Client: The target is a bacterial ACT domain-containing protein: MVAKQLSIFLENKSGRLTEVTEVLAKEGVNLSALCIAENADFGILRGIVSEPDKAYKALKDNHFAVNVTDVVGISCPNIPGSLSKVLRFLSDEGVFIEYMYSFANGNTANVIIRPNDMENCIRVLTEKKVDLLAASDLYKL

The starting nanobody, numbered sequentially like the target, is: QVQLVESGGGLVQVGGSLRLSCVVSGSDFIVDRVGWYRQAPGKRREMVADIDALGRPYYAGSVKGRFTISRDNAKKTSYLQMNNVKPEDTGVYYCRLEEGPIYWGQGTQVTVSS

This is the structural model for those sequences.
Amino acid sequence: MVAKQLSIFLENKSGRLTEVTEVLAKEGVNLSALCIAENADFGILRGIVSEPDKAYKALKDNHFAVNVTDVVGISCPNIPGSLSKVLRFLSDEGVFIEYMYSFANGNTANVIIRPNDMENCIRVLTEKKVDLLAASDLYKL
Amino acid sequence: QVQLVESGGGLVQVGGSLRLSCVVSGSDFIVDRVGWYRQAPGKRREMVADIDALGRPYYAGSVKGRFTISRDNAKKTSYLQMNNVKPEDTGVYYCRLEEGPIYWGQGTQVTVSS
Repeated sequence: MVAKQLSIFLENKSGRLTEVTEVLAKEGVNLSALCIAENADFGILRGIVSEPDKAYKALKDNHFAVNVTDVVGISCPNIPGSLSKVLRFLSDEGVFIEYMYSFANGNTANVIIRPNDMENCIRVLTEKKVDLLAASDLYKL
Repeated sequence: QVQLVESGGGLVQVGGSLRLSCVVSGSDFIVDRVGWYRQAPGKRREMVADIDALGRPYYAGSVKGRFTISRDNAKKTSYLQMNNVKPEDTGVYYCRLEEGPIYWGQGTQVTVSS
């Protein structure tokens, strides 16, 4: 249920994202999902990879600032209202979403969520029978 | 080794101000979440404030509007500015770093007196 997300520092410098992807490619690690969050000075690449521990070590060995963040993935129907229903379940129980990102896969949407309270988030999603993705399923997307 | 060293605690009058500092070593810091927790005698350790890698702060309701968390990535330091302190702010304040693993400092005592 809880998956490992990489959080990788990206300087405002040409080519840093490319270098990250090249390090992962050299190690045979696939990047299944990503987003970039930024402020005025730098960015953070948030990524789900096929082999988180291998990727972490390779990026550290190549002198990137990188850390591992706990996230949860869900699958919901790719139709109007399906995501808002899940978000309502969480908000009614006081679960704050610090960030999320999603991608469509045919008739479903996969959504990566970083909540403020992981245990409570998983409890609510489980009680409401939301389709929680196994970490291994996230890594092989 | 990751080490967290708090400073700035002490005695402060009700309505006064105090600034806590947490210096981090052995970590890249810039990609880490850093925060402040507190523990009063007989109570559980509770979150006070934290700040994510992008500089976005989060506060407990009891301190919102009175406390300000910040970070200085060049100095690998987090600050907690405590303004308009109340007796219920008394406790040991701990720095917490989330690098994946969670690290704690040894704590610094804050005592609010009338």

Consultant: Every structure and effect here is computed, and none has experimental confirmation.

Client: What's the likely effect of the binder replacements R33I, L54F and Y58W?

Consultant: Likely a large loss in binding. In the starting design, R33 forms a salt bridge with target E98, L54 nestles against target A37, E38, F42 and I44, and Y58 rests on target F96 and E98. The variant cannot be placed reliably, and no single replacement can be blamed.

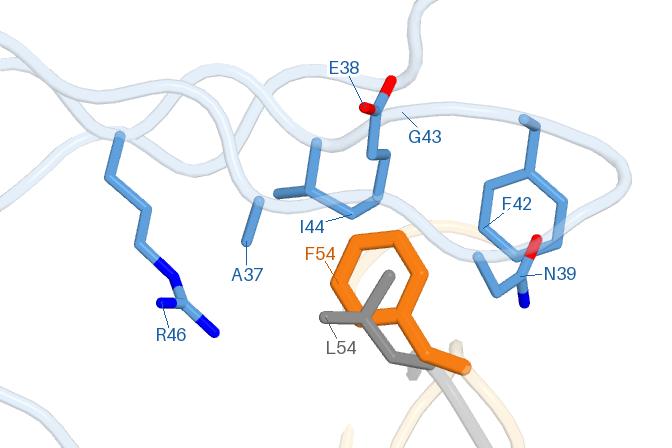
L54F overlaid on the earlier pose near target A37, F42 and I44, with the old side chain gray, the new one orange and target residues blue. Each close-up shows one of several predicted models, with close polar atoms joined by dashes; the description keeps to bonds found in a majority of the models.

Client: Summarise the predicted binding consequence of D52E.

Consultant: Greatly enhanced binding is predicted, so this becomes the parent, the design later trials build on. Neither residue at this CDR2 position holds a steady target contact, leaving the gain unexplained.

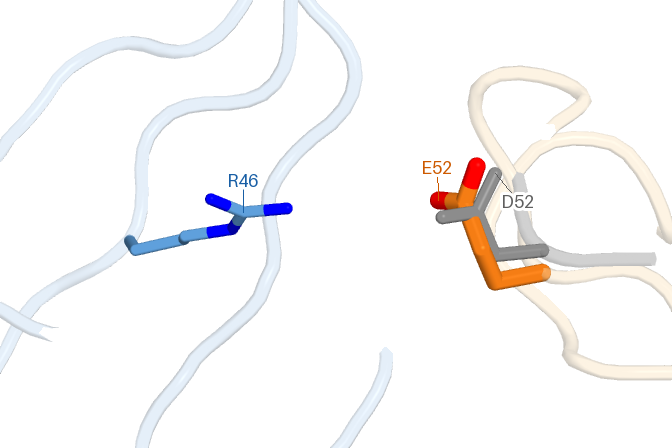
D52E beside target R46.

Client: True or false: V31E, L54V and E98D strengthen binding.

Consultant: False; predicted binding gets much weaker, with no trustworthy pose. The parent's V31 lies against target F9 and A65 through N67, a partly greasy patch that may reject a charge. But the trial also shortens binder L54 and binder E98, which pairs with target R114.

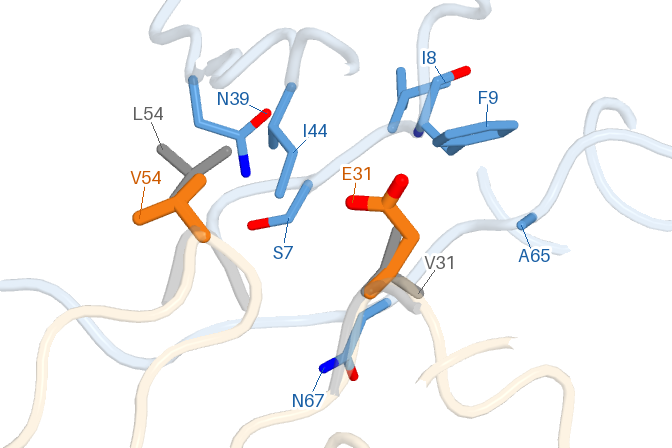
V31E and L54V overlaid on the earlier pose near target F9, I44 and N67.

Client: Say whether L54H hurts or helps binding.

Consultant: It hurts badly in the prediction, and the pose becomes uncertain. Histidine's rigid ring perhaps cannot fit where leucine sits against target A37, E38, F42 and I44.

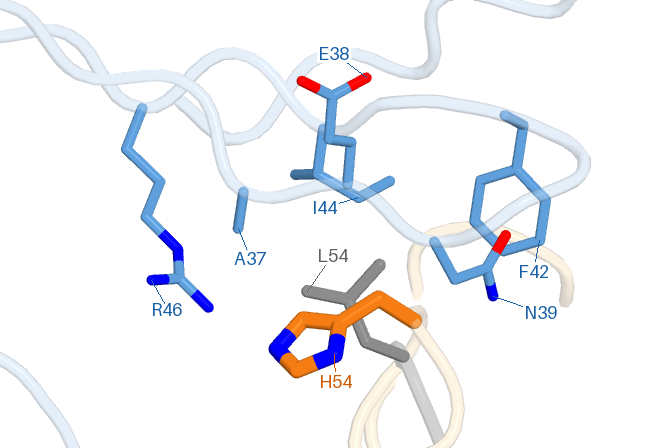
L54H near target A37, E38, F42 and I44.

Client: What's the likely effect of D32Y?

Consultant: Likely a large loss. In CDR1, binder D32 hydrogen-bonds to target N67. Tyrosine may be too bulky here, though there is no dependable pose to check.

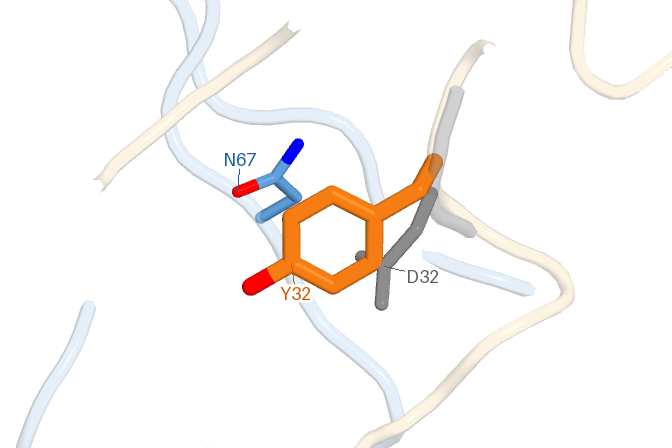
D32Y beside target N67.

Client: Summarise the expected consequence of V34I, L54F and R56L.

Consultant: Sharply reduced binding is expected, with no settled pose. Binder V34 has no steady contact and R56 only grazes target F96 and E98, so the closely packed position 54 is the suspect, though it isn't isolated.

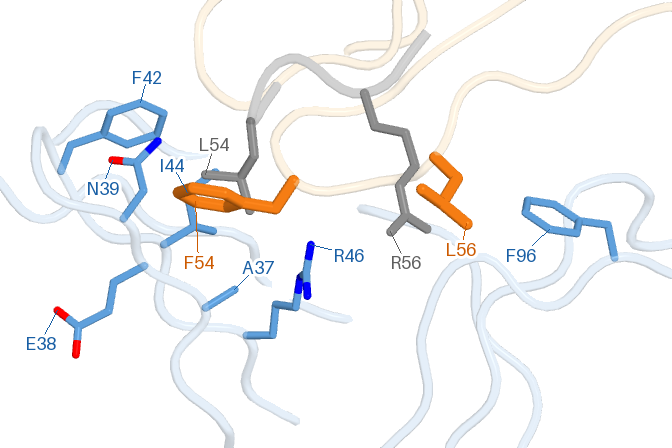
L54F and R56L near target F42, I44, R46 and F96.

Client: True or false: D28A, L54K and G100F strengthen binding.

Consultant: False; modelled binding falls steeply and the placement is unreliable. The trial removes binder D28's salt bridge with target K60, puts a charge at 54, and adds bulk where binder G100's backbone hydrogen-bonds to target N67. Any could be responsible.

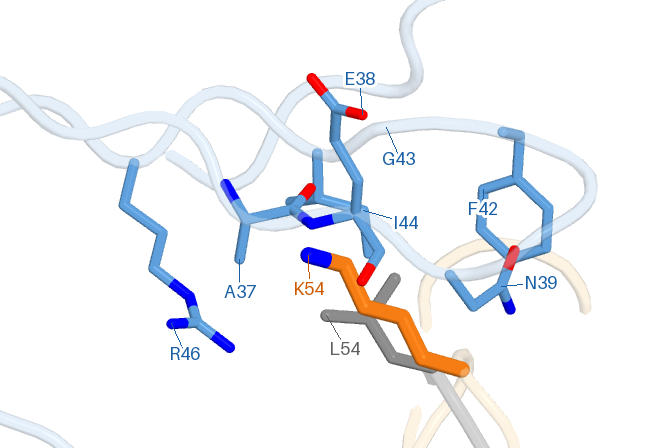
L54K overlaid on the earlier pose near target A37, F42 and I44.

Client: Do D32N, D50Q and R56L hurt or help?

Consultant: They help, by prediction, and all three enter the parent. The new residues make only glancing contacts: N32 with target N67, replacing a hydrogen bond, Q50 with target E98 and N116, and L56 with target E98. Elsewhere, binder R33 gains a hydrogen bond to target P115's backbone and E52 a salt bridge with target R46, although V31 loses its backbone bond to target N67. The benefit may be indirect, and belongs to the set.

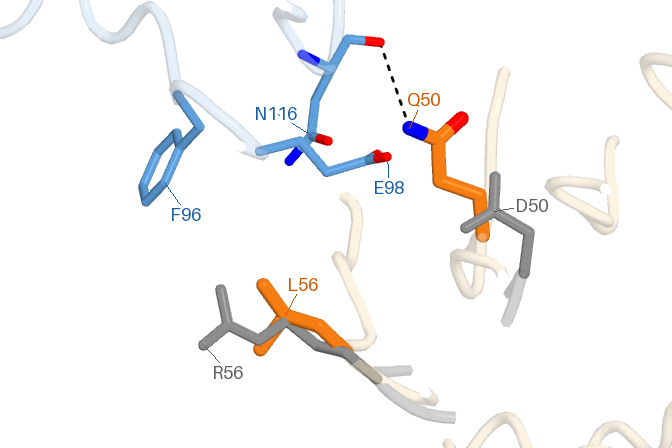
R56L and D50Q near target F96, E98 and N116.

Client: What's the likely effect of R33Q, Q50N and E98Y?

Consultant: Likely a large loss. Binder Q33 keeps only a hydrogen bond to target E98, N50 falls out of contact, and Y98 meets target D70 instead of R114. Losing the salt bridges at both 33 and 98 is a plausible cause.

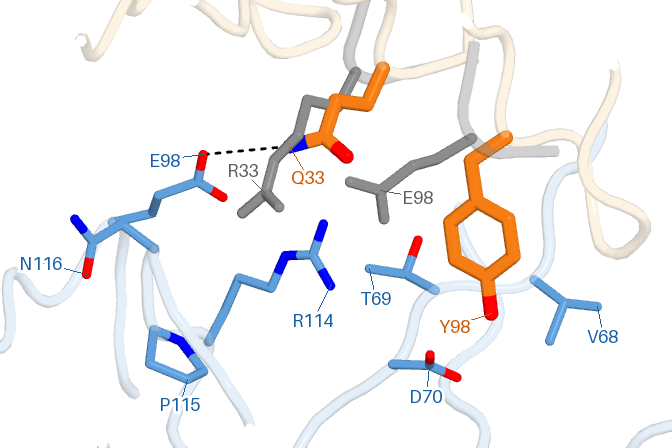
R33Q and E98Y near target D70, E98 and R114.

Client: Summarise the predicted consequence of I30F.

Consultant: Reduced binding is predicted. Binder I30 touches target F9 and F42, whereas phenylalanine keeps only F9, and binder L54 loses its backbone bond to target N39. The smaller, branched side chain seems to fit both rings better.

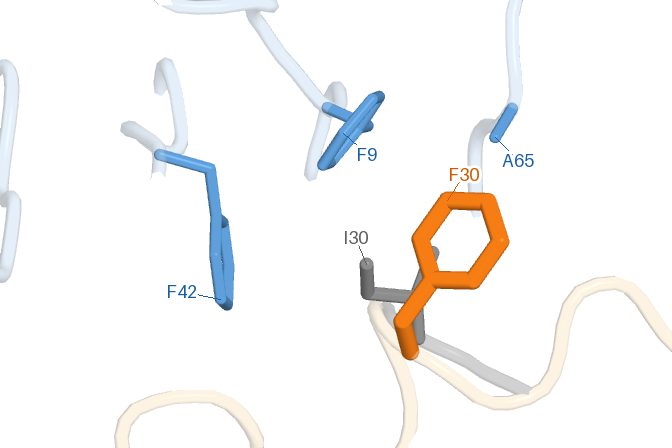
I30F near target F9 and F42.

Client: True or false: Y58W strengthens binding.

Consultant: False; predicted binding is essentially unchanged, so the parent keeps tyrosine. Tryptophan gives up target N116 but still leans on target F96, suggesting either aromatic serves.

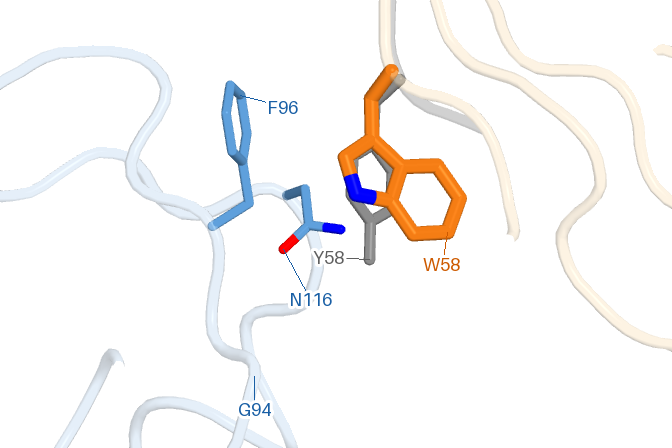
Y58W near target F96 and N116.

Client: Say whether R33E hurts or helps.

Consultant: It is expected to hurt. Arginine pairs with target E98 while sitting near the like-charged target R114. Glutamate reverses that arrangement and loses the bond to target P115's backbone, which may be why the exchange is uneven.

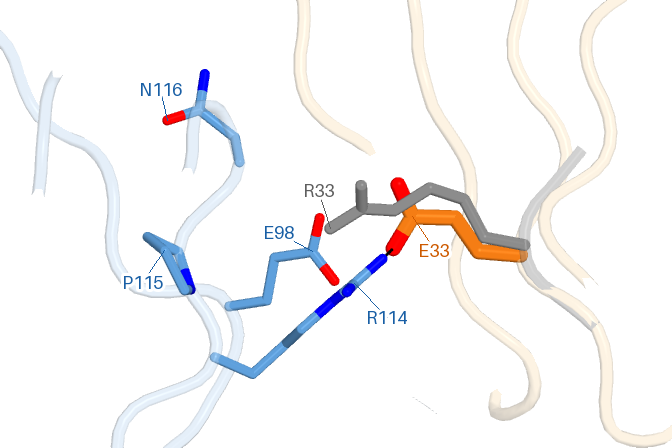
R33E near target E98, R114 and P115.

Client: What's the likely effect of G55A?

Consultant: Likely a large gain, and it joins the parent. Glycine has no steady contact, while alanine's methyl group meets target Y99, probably filling a small gap. Binder V31 also reaches target I8 and regains its backbone bond to target N67, while binder E52 switches its salt bridge from target R46 to R114.

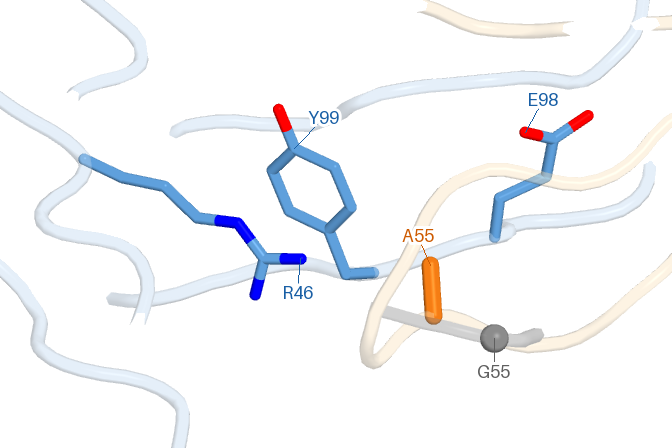
G55A near target R46, E98 and Y99, with the old binder overlaid on the new pose.

Client: Summarise the expected consequence of A55L.

Consultant: Greatly reduced binding is expected. Leucine touches target E98 as well as Y99, but backbone bonds from binder A53 to target R46 and binder V31 to target N67 disappear. Despite new bonds elsewhere, the extra bulk seems to push the binder out of its best fit.

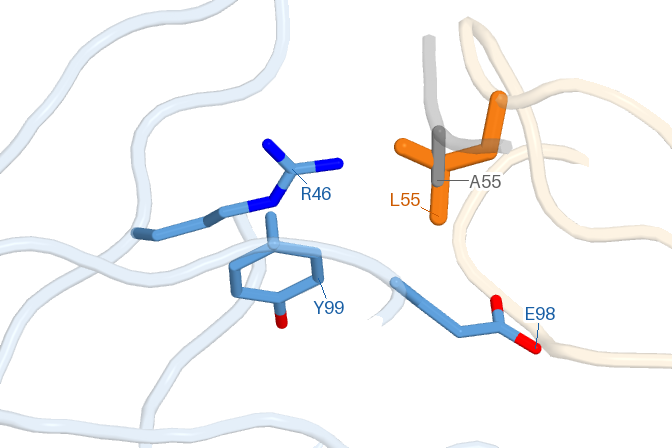
A55L near target R46, E98 and Y99.

Client: True or false: D28Y, L56N and Y58E strengthen binding.

Consultant: False; modelled binding gets far weaker. Binder Y28 rests on target F64 and A65 but forfeits the salt bridge with K60. Binder N56 loses leucine's packing on target F96 and E98, and its backbone bond to the latter. Binder E58 abandons target F96 and brings negative charge near target E98. All three could contribute.

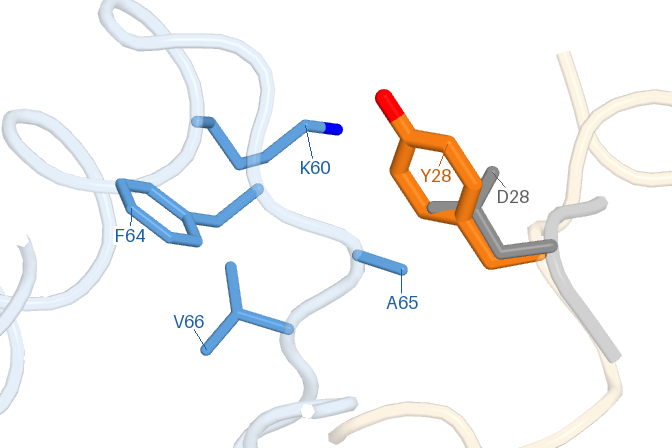
D28Y near target K60, F64 and A65.

Client: Does L54Q hurt or help?

Consultant: Neither, in the prediction, so leucine stays. Glutamine keeps most of the packing and the backbone bond to target R46, adding hydrogen bonds to target N39 and the backbone of F42. Given histidine's result, shape and flexibility may matter more here than greasiness.

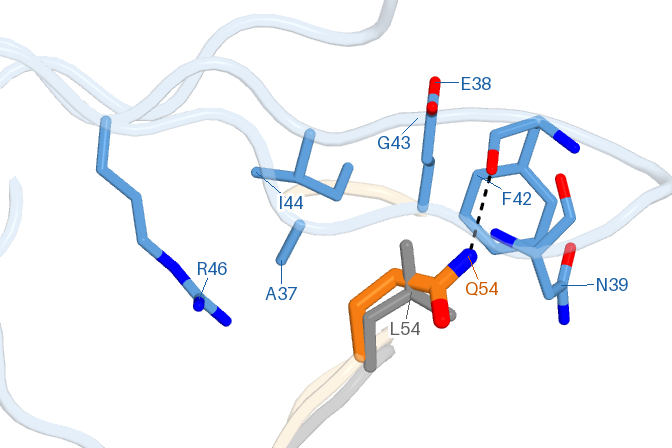
L54Q near target N39, F42, I44 and R46.

Client: What's the likely effect of Q50D, E52D and Y58F?

Consultant: Likely a large loss, with no credible pose. In this parent, Q50 hydrogen-bonds to target E98 and the backbone of N116, E52 pairs with target R114, and Y58 contacts target F96 and N116. The shorter aspartates may fall short of those partners, but their effects aren't separated from that of Y58F.

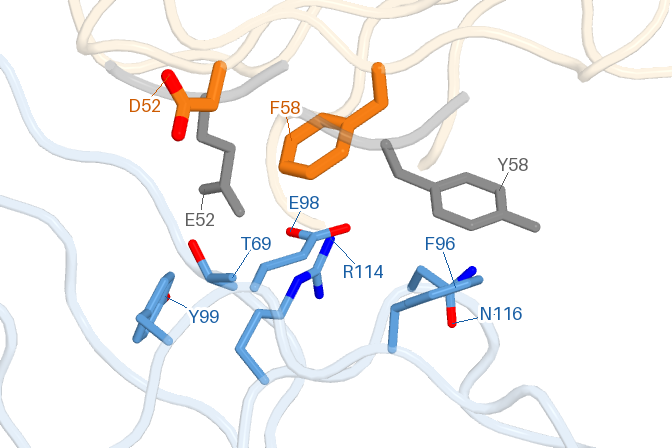
Y58F and E52D near target F96, E98, R114 and N116.

Client: Summarise the predicted consequence of I30A, V31I and R33Q.

Consultant: Much weaker binding is predicted. Binder A30 still touches target F9 and F42, I31 loses target I8 and the backbone bond to N67, and Q33 merely brushes target E98 and R114. Losing arginine's salt bridge probably contributes, though the blame can't be divided.

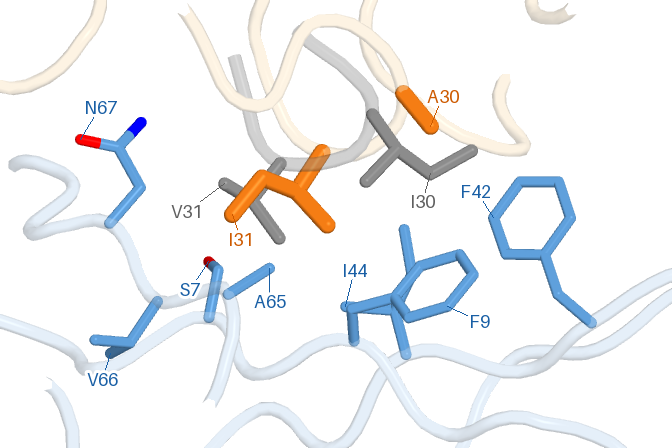
V31I and I30A near target F9, F42 and N67.

Client: Which design comes out best, and what does this target want?

Consultant: The best carries D32N, D50Q, D52E, G55A and R56L, with a confident modelled interface and far better predicted binding than the start: QVQLVESGGGLVQVGGSLRLSCVVSGSDFIVNRVGWYRQAPGKRREMVAQIEALALPYYAGSVKGRFTISRDNAKKTSYLQMNNVKPEDTGVYYCRLEEGPIYWGQGTQVTVSS

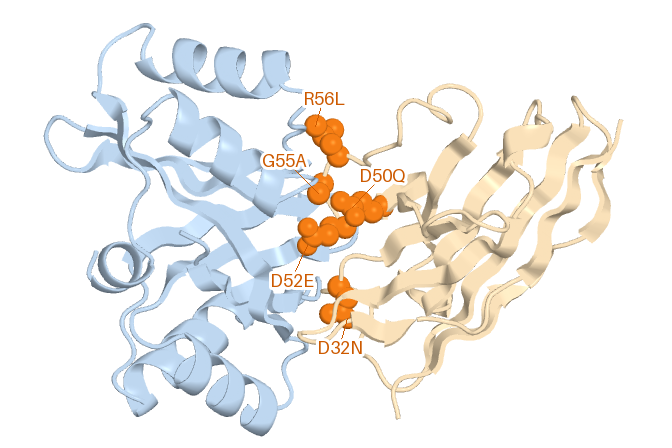
The final complex, with the target pale blue, the binder pale orange and side chains that differ from the start as orange spheres.

The predictions favor modest hydrophobic side chains at binder 30 and 31, against the patch around target F9. In CDR2, they favor leucine or glutamine at 54 beside target F42 and I44, alanine at 55 against target Y99, and an aromatic at 58 on target F96, which L56 also covers.

The favored polar network pairs binder D28 with target K60, binder R33 and Q50 with target E98, and binder E52 and E98 with target R114. Evidence for 28, 31, 50, 56 and 98 comes only from contacts and combined replacements.

The predictions argue against the rings tried at binder 30, 32 and 54, charge reversal at 33, aspartate at 52, and either glycine or a side chain as bulky as leucine at 55.